Designing a nanobody against a phage tail assembly chaperone-like protein

The target is a phage tail assembly chaperone-like domain-containing protein, or possibly one domain of it: MIIDAILKINPDAKVTVVGDDIDTCTITWHDGTAEISKDDIKAQLPSDLAIALTDLRIQRDSLLAETDFYALSDVTMSSDMTTYRQNLRDITTGLDTVEKVNNVTWPTKP

The starting binder is a nanobody: QVQLQESGGGLVQAGGSLRLSCTASGRTFRAYNMGWFRQAPGKEREFVATVSRNGDSTDYADSVKGRFTISRDNAKNTVYLQMNSLKPEDTAVYYCAALEPDYRRGVYQVKYWGQGTQVTVSS

Predicted complex (target, then binder):
Amino acid sequence: MIIDAILKINPDAKVTVVGDDIDTCTITWHDGTAEISKDDIKAQLPSDLAIALTDLRIQRDSLLAETDFYALSDVTMSSDMTTYRQNLRDITTGLDTVEKVNNVTWPTKP
Amino acid sequence: QVQLQESGGGLVQAGGSLRLSCTASGRTFRAYNMGWFRQAPGKEREFVATVSRNGDSTDYADSVKGRFTISRDNAKNTVYLQMNSLKPEDTAVYYCAALEPDYRRGVYQVKYWGQGTQVTVSS
Repeated sequence: MIIDAILKINPDAKVTVVGDDIDTCTITWHDGTAEISKDDIKAQLPSDLAIALTDLRIQRDSLLAETDFYALSDVTMSSDMTTYRQNLRDITTGLDTVEKVNNVTWPTKP
Repeated sequence: QVQLQESGGGLVQAGGSLRLSCTASGRTFRAYNMGWFRQAPGKEREFVATVSRNGDSTDYADSVKGRFTISRDNAKNTVYLQMNSLKPEDTAVYYCAALEPDYRRGVYQVKYWGQGTQVTVSS
């Protein structure tokens, strides 16, 4: 998020941002806030791949959480569920482009 | 996508009142804080008021505090600006805005703008 990058540089910034693409957005600085160049803001932004992987991991963790009761010490987990959970833990393997992340095949819940 | 449409602008004498409405269409209105901004001729667009997603927190520019009230009706996907004790300096195009939530006062990420409605306050 562009605003998050701005606040990392100047936590006291007062600012309005229109648009979510650093190269095309409009930034208005309020109350005497010193302007920060778009180049400096961009240097604080995660890459598109890092953003995509973060979103993927959030979704993966949600799916794992749905099955966490099977991992309790007094529950015997089936081999299919063990494999499903392992495939979820490994979901980011080989995803080195945004296209691969966006087209990932999710394992099927047993 | 959210599309925003303002209404309720017009000509009013100083000391009068107007109520602006902004109706959202499209995807989830409730996901956003809502706000009003205004732009007078020859000036930059400035913050007027904001209301949180569930309506429990509001904020106002100092120039309008005590005279303007922002509210929202999530069942109707509508945000309102009640403007009382209007002054000629309130003359501007008023824009409804959908804002990313969870930022502190003075920090606004505008996701969507309305087309604007003209408010003219005569002396």

The site on the target includes an N-terminal helix (I3, D4, L7), a loop (P11 to A13), a strand (K14 to V18) and a helical face from D55 to E66. The binder's CDR3 pairs its backbone with that strand and rests against the N-terminal helix, while its framework residues F37 and W113 cover target T16 and V18. Residues are numbered sequentially along each chain, without an antibody numbering scheme. All structures and outcomes here are computed predictions, and none has been tested experimentally.

Problem: Binder E100, in CDR3, only grazes target M1. What does E100L do?

Solution: The design is predicted to bind much more tightly. L100 packs against target M1, and in CDR1, R27 now meets target W106 while T28 meets target Q59 and L63. A hydrophobic side chain probably suits the methionine better than a carboxylate, especially near acidic target D55. E100L is carried forward.

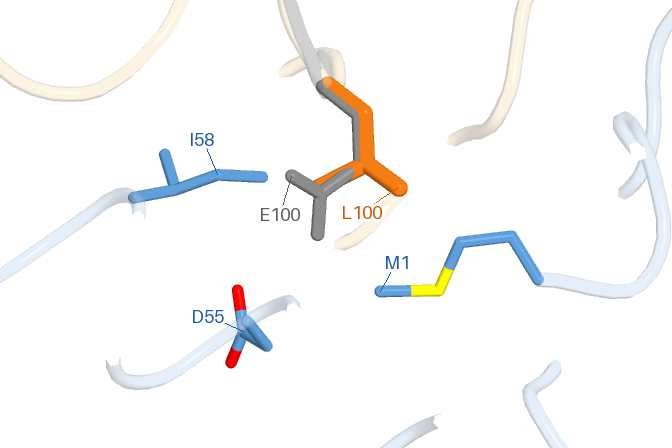
E100L near target M1, D55 and I58, with the earlier binder laid onto the new pose, the old side chain gray, the new one orange and target residues blue. The close-ups each come from a single predicted structure, whose polar contacts are dashed; a bond that most other predictions lack is treated as absent in the text.

Problem: Binder V107, in CDR3, packs against target I3 and L7. How does V107I compare with the best design so far?

Solution: It is predicted to bind far more weakly and is dropped. I107 keeps those partners and binder R105 gains a backbone hydrogen bond to target K14, but binder Y103 leaves target L7 and R104 leaves target D12. The extra carbon may crowd a snug space and displace its neighbours.

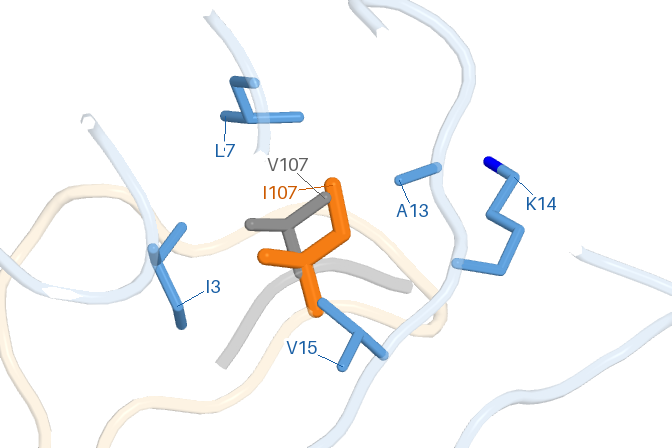
V107I with target I3, L7 and A13 to V15.

Problem: Binder Y103, in CDR3, lies against target I3, D4 and L7 and hydrogen-bonds to D4. What follows from Y103W?

Solution: The mutation is predicted to be very harmful and is not kept. W103 finds no stable contact, binder R104 loses its bonds to the backbone of target D12 and A13, and Q109 loses its bond to target V17. The larger ring probably cannot reproduce tyrosine's fit and hydroxyl placement.

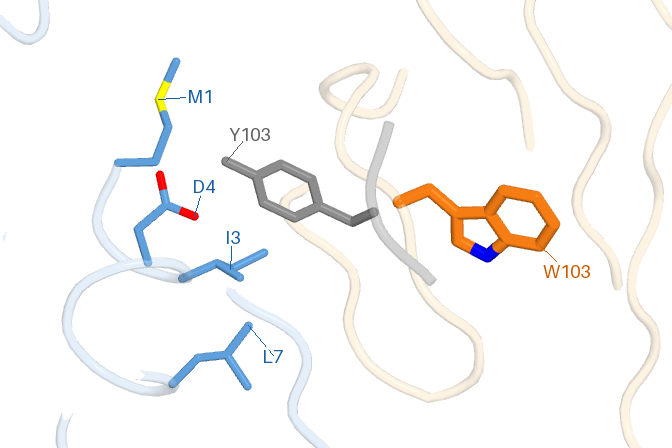
Y103W with target M1, I3, D4 and L7.

Problem: Binder R53, in CDR2, has no lasting contact with the target. What is the effect of R53W?

Solution: This design is predicted to bind more weakly, so R53 stays. W53 reaches target A65, while binder T28 loses target L63. That trade may be unfavourable, though the contacts do not clearly explain the result.

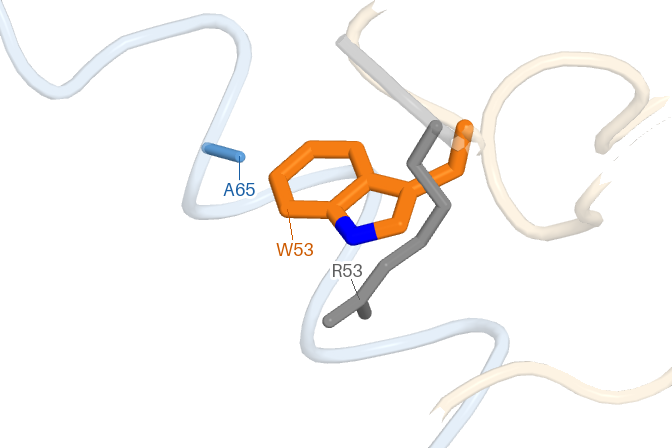
R53W with target A65.

Problem: In CDR3, binder Y108 pairs its backbone with target V15 and V17 and packs on T16. Binder Q109 touches target I3 and V17 and hydrogen-bonds to the backbone of V17 and G19. What happens with Y108R and Q109R together?

Solution: The pair is predicted to be very harmful and is discarded. No reliable pose emerges. Disturbing the strand pairing is a plausible cause, but this design cannot show which mutation is responsible.

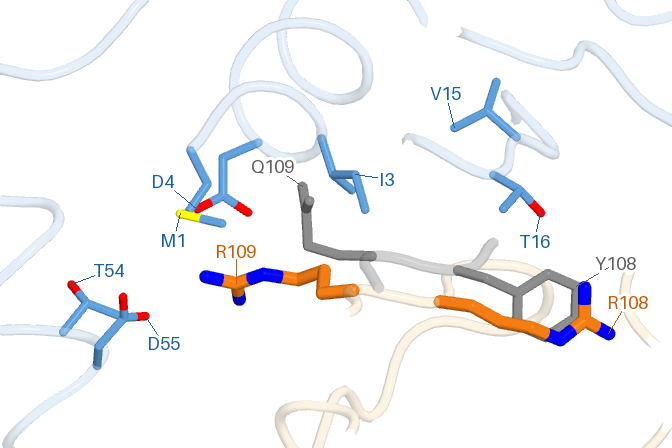
Y108R and Q109R with target residues including I3, V15, T16 and D55.

Problem: Binder Y103 holds target I3, D4 and L7, and its neighbour R104 hydrogen-bonds to the backbone of target P11, D12 and A13. How do Y103F and R104I fare?

Solution: Together they are predicted to bind much more weakly, and neither is kept. F103 has no steady partner, I104 merely brushes target L7, and binder D102 comes close to the like-charged target D4. Both replacements lack side-chain hydrogen-bond donors, which probably loosens the loop, although their separate effects are unknown.

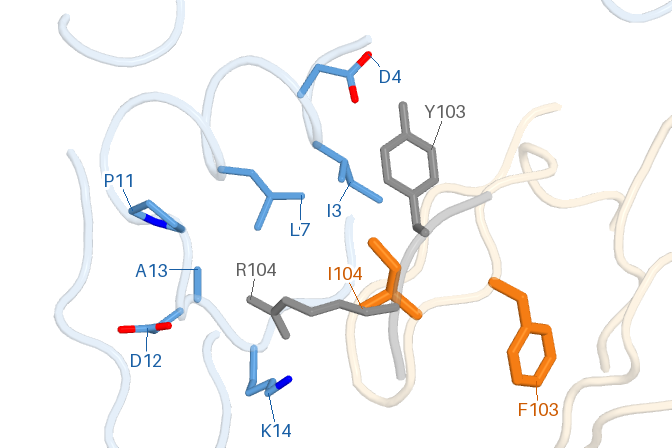
Y103F and R104I with target I3, D4, L7 and P11 to K14.

Problem: Binder Y32, in CDR1, hydrogen-bonds to target D55. What does Y32E do?

Solution: The design is predicted to bind far more weakly and is set aside. Its position on the target is uncertain. Losing tyrosine's ring and hydrogen bond is the likely cause, and a carboxylate facing an aspartate may add repulsion.

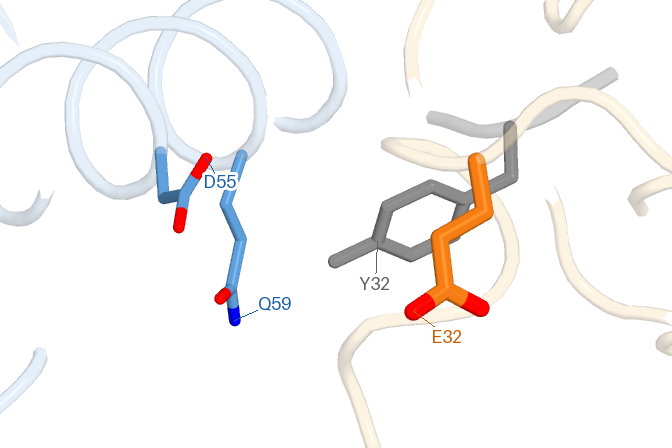
Y32E with target D55 and Q59.

Problem: With binder Y32 still bonded to target D55, what comes of Y32N?

Solution: This mutation too is predicted to be very harmful, and Y32 remains. N32 makes no stable contact, and binder R27 and T28 let go of target W106, Q59 and L63. Asparagine is neutral and can donate a hydrogen bond, so tyrosine's reach and shape seem to matter for seating CDR1.

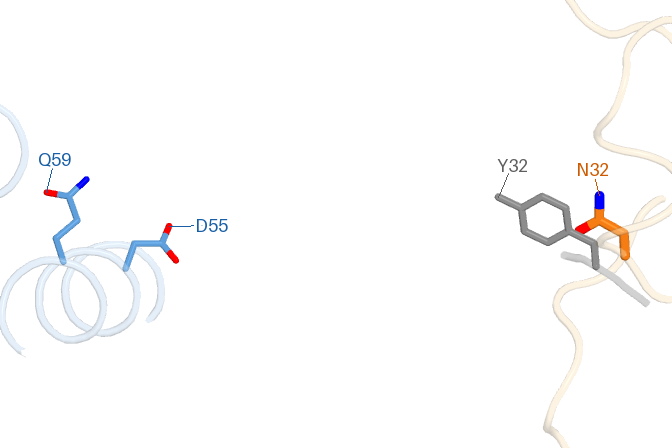
Y32N with target D55 and Q59.

Problem: Binder Y103 packs on the target's N-terminal helix and bonds to its D4. How does Y103K perform?

Solution: It is predicted to bind more weakly and is not adopted. K103 forms no lasting contact. Binder R104 makes a salt bridge with target D4 instead and abandons target P11 and D12, while binder D102 approaches D4's negative charge. Without the tyrosine, the loop appears to rearrange.

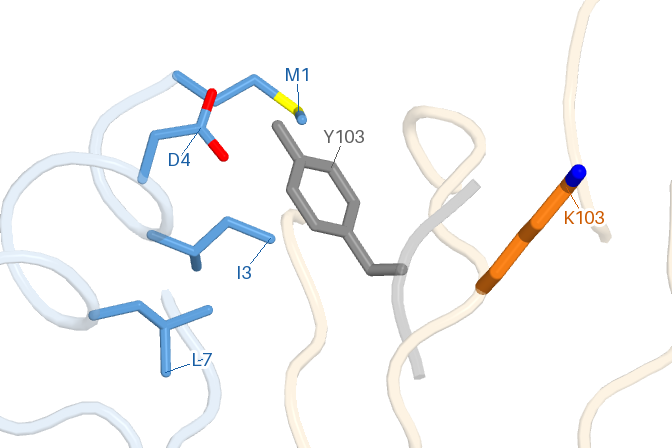
Y103K with target M1, I3, D4 and L7.

Problem: Binder R30, in CDR1, forms a salt bridge with target E66 and a backbone hydrogen bond with S62. Binder Y108 lies along the target strand, against T16. What do R30Y and Y108S do?

Solution: The combination is predicted to be very harmful, so both are dropped. The binder has no dependable pose. Tyrosine cannot form the salt bridge and serine offers little to cover target T16, so either loss could contribute.

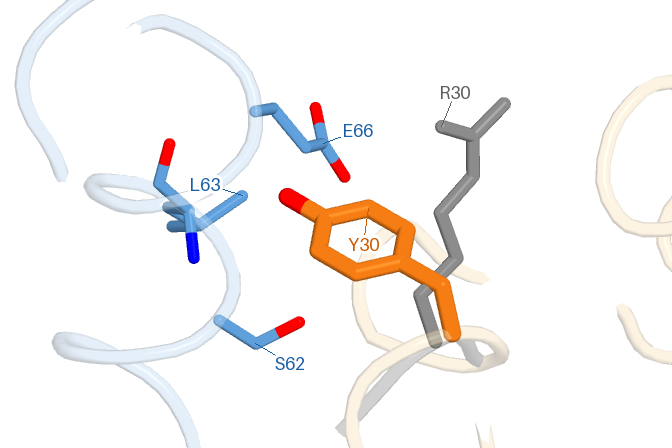
R30Y with target S62, L63 and E66, the variant laid onto the earlier design's pose.

Problem: Binder Y32 makes its hydrogen bond to target D55. What is the result of Y32D?

Solution: The design is predicted to bind much more weakly and is discarded. It cannot be placed with confidence. Aspartate probably combines the short reach of asparagine with the unfavourable charge of glutamate.

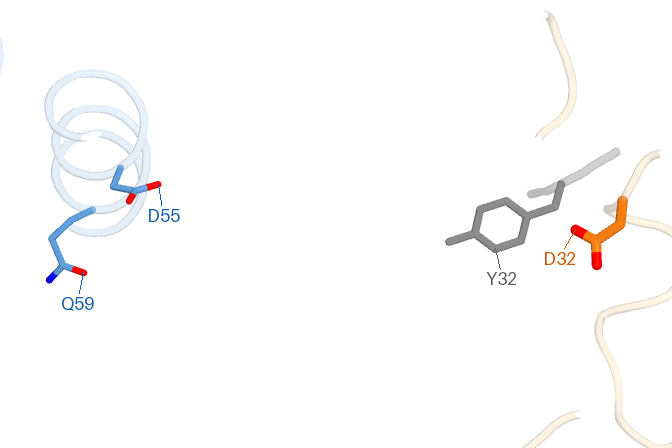
Y32D with target D55 and Q59.

Problem: Binder Q109 sits against target I3 and V17 and bonds to the backbone of V17 and G19. What does Q109R do alone?

Solution: By itself it is predicted to be very harmful, and Q109 stays. Again no reliable pose appears. Glutamine's size and neutral amide probably suit this spot between helix and strand. Q109R could account for the earlier result with Y108R, leaving that mutation's own effect open.

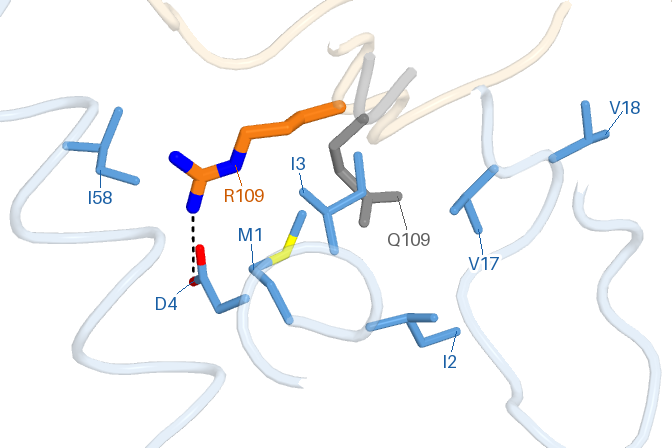
Q109R with target residues including M1, I3, V17 and V18.

Problem: Binder Y32 bonds to target D55, and binder Q109 to the backbone of target V17 and G19. How do Y32F and Q109I fare together?

Solution: The pair is predicted to bind far more weakly and is not retained. The pose is uncertain. Phenylalanine lacks the hydroxyl and isoleucine the amide, so lost hydrogen bonds are a likely reason, though neither mutation is isolated.

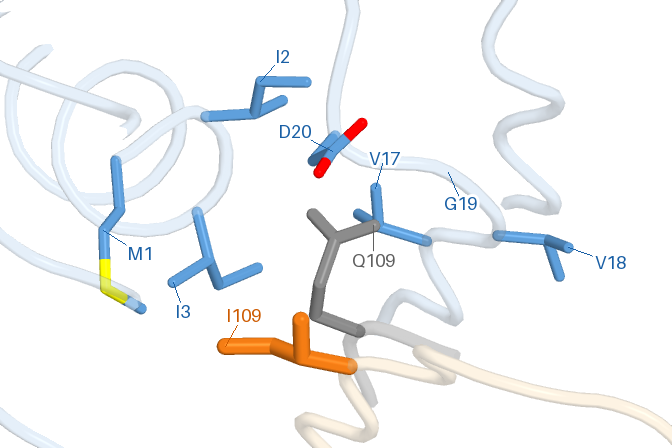
Q109I with target M1 to I3 and V17 to D20.

Problem: Binder T28 packs on target Q59 and L63 and hydrogen-bonds to Q59. Binder Y108 pairs with the target strand and covers T16. What follows from T28H and Y108R?

Solution: This design is predicted to bind more tightly and becomes the best design so far. H28 packs against target Q59, L63 and now W106. R108 preserves the backbone pairing and packing while adding hydrogen bonds to target T16 and H30. The histidine ring and arginine's long, polar side chain may each help, but the credit cannot be divided.

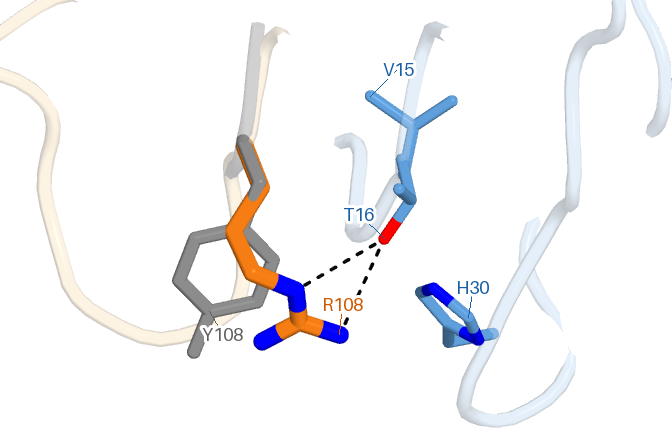
Y108R with target V15, T16 and H30.

Problem: Binder R104 grips the backbone of target P11 to A13. Binder V110, in CDR3, pairs with target V17 and packs on V18. What do R104T and V110N do?

Solution: They are predicted to be very harmful together and are dropped. Neither new residue holds the target, and the pose shifts: binder R27 takes up target E66 as R30 leaves it, and H28 loses target W106. Threonine is probably too short for the target loop, and asparagine may be too polar for target V18.

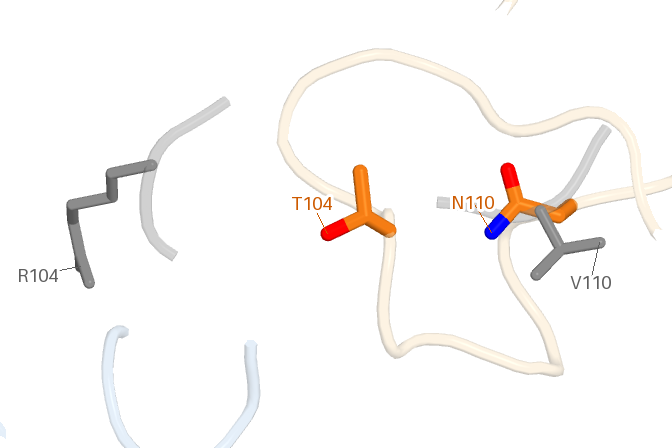
R104T and V110N, with the earlier binder laid onto the new pose and no target residue near enough to draw.

Problem: Binder Y103 contacts target I3, D4 and L7, while R104 holds target P11 to A13. What happens with Y103H and R104Y?

Solution: The design is predicted to bind much more weakly, and both original residues stay. No trustworthy pose is found. Histidine lacks tyrosine's reach, and tyrosine lacks arginine's array of hydrogen-bond donors, so either could unsettle the loop.

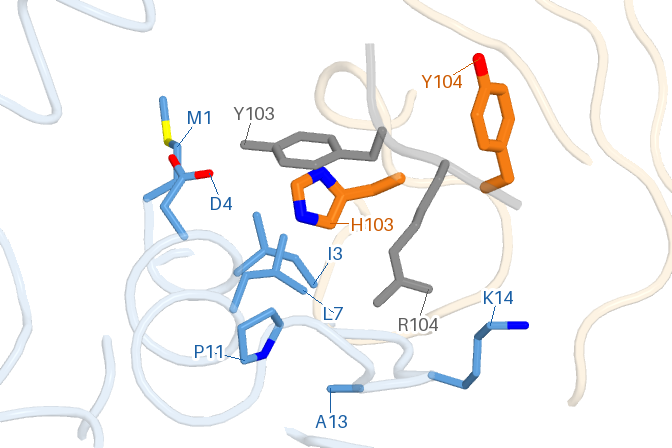
Y103H and R104Y with target residues including D4, L7, P11 and A13, the variant laid onto the earlier design's pose.

Problem: Binder L100 packs on target M1, and binder Y112, in CDR3, barely reaches target Q59. How do L100M and Y112N compare with the best design so far?

Solution: The pair is predicted to be helpful, and both are carried forward. M100 packs on target D55 as well as M1, while N112 has no steady contact. Binder Y32 now packs against target D55 and Q59, though binder K111 loses a salt bridge with target D20. Flexible methionine may fit better, or the smaller N112 may leave CDR1 room to settle.

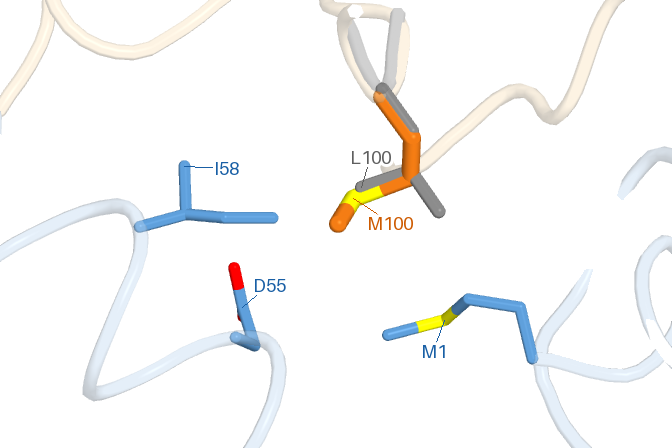
L100M with target M1, D55 and I58.

Problem: Binder Y32 now packs on and hydrogen-bonds to target D55 and Q59, and Y103 still holds target I3, D4 and L7. What do Y32M and Y103R do?

Solution: This design is predicted to bind far more weakly and is discarded. Neither replacement keeps a stable contact. As with Y103K, binder R104 leaves target P11 and D12 for a salt bridge with D4. Flexible chains seem poor substitutes for these tyrosines, although the mutations are not separated here.

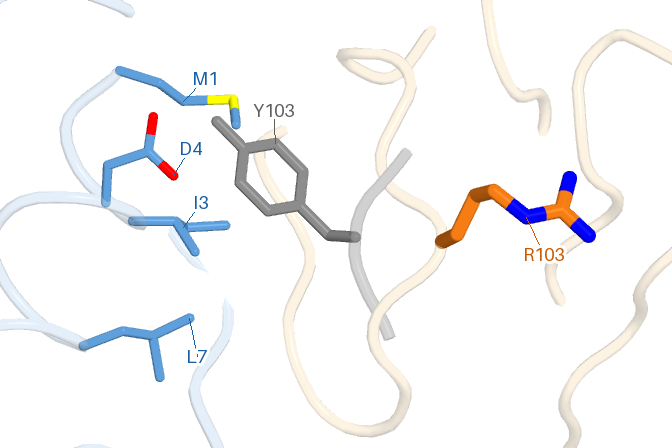
Y103R with target M1, I3, D4 and L7.

The best design overall carries T28H, E100M, Y108R and Y112N. It has a confidently modelled interface and is predicted to bind much more tightly than the starting nanobody: QVQLQESGGGLVQAGGSLRLSCTASGRHFRAYNMGWFRQAPGKEREFVATVSRNGDSTDYADSVKGRFTISRDNAKNTVYLQMNSLKPEDTAVYYCAALMPDYRRGVRQVKNWGQGTQVTVSS

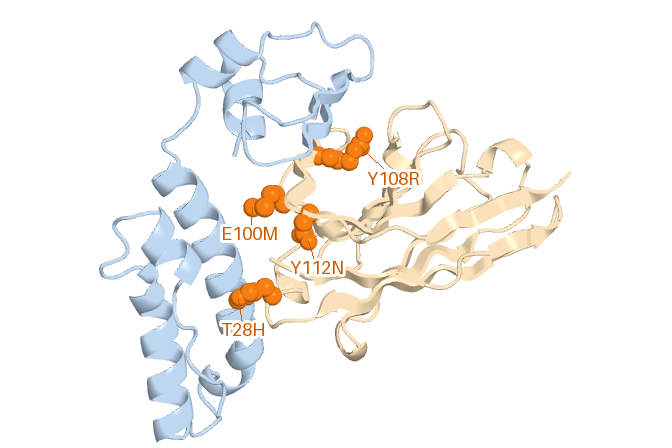
The whole final complex, with the target pale blue, the binder pale orange and side chains that differ from the start as orange spheres.

The predictions favor a binder whose CDR3 pairs with the target strand through G106, R108 and V110. Alongside that pairing, they favor glutamine at binder 109 for the backbone of target V17 and G19, and valine at 107 against target I3 and L7. Tyrosine at binder 103 suits the N-terminal helix and its D4, while arginine at 104 suits the backbone of target P11 to A13, though that arginine is only ever replaced alongside another residue.

Against target M1, the predictions favor a hydrophobic side chain at binder 100, either leucine or methionine. On the other helical face, they favor tyrosine at binder 32 for target D55 and Q59, with binder R30 retained beside target E66. H28 with R108, and M100 with N112, are supported only as pairs.

The changes predicted to be harmful, and best avoided, include replacing binder Y32 or Y103, enlarging V107 to isoleucine, and putting arginine at 109 or tryptophan at 53. A positive charge near an acidic target residue does not appear to make up for a side chain that already fits and hydrogen-bonds there.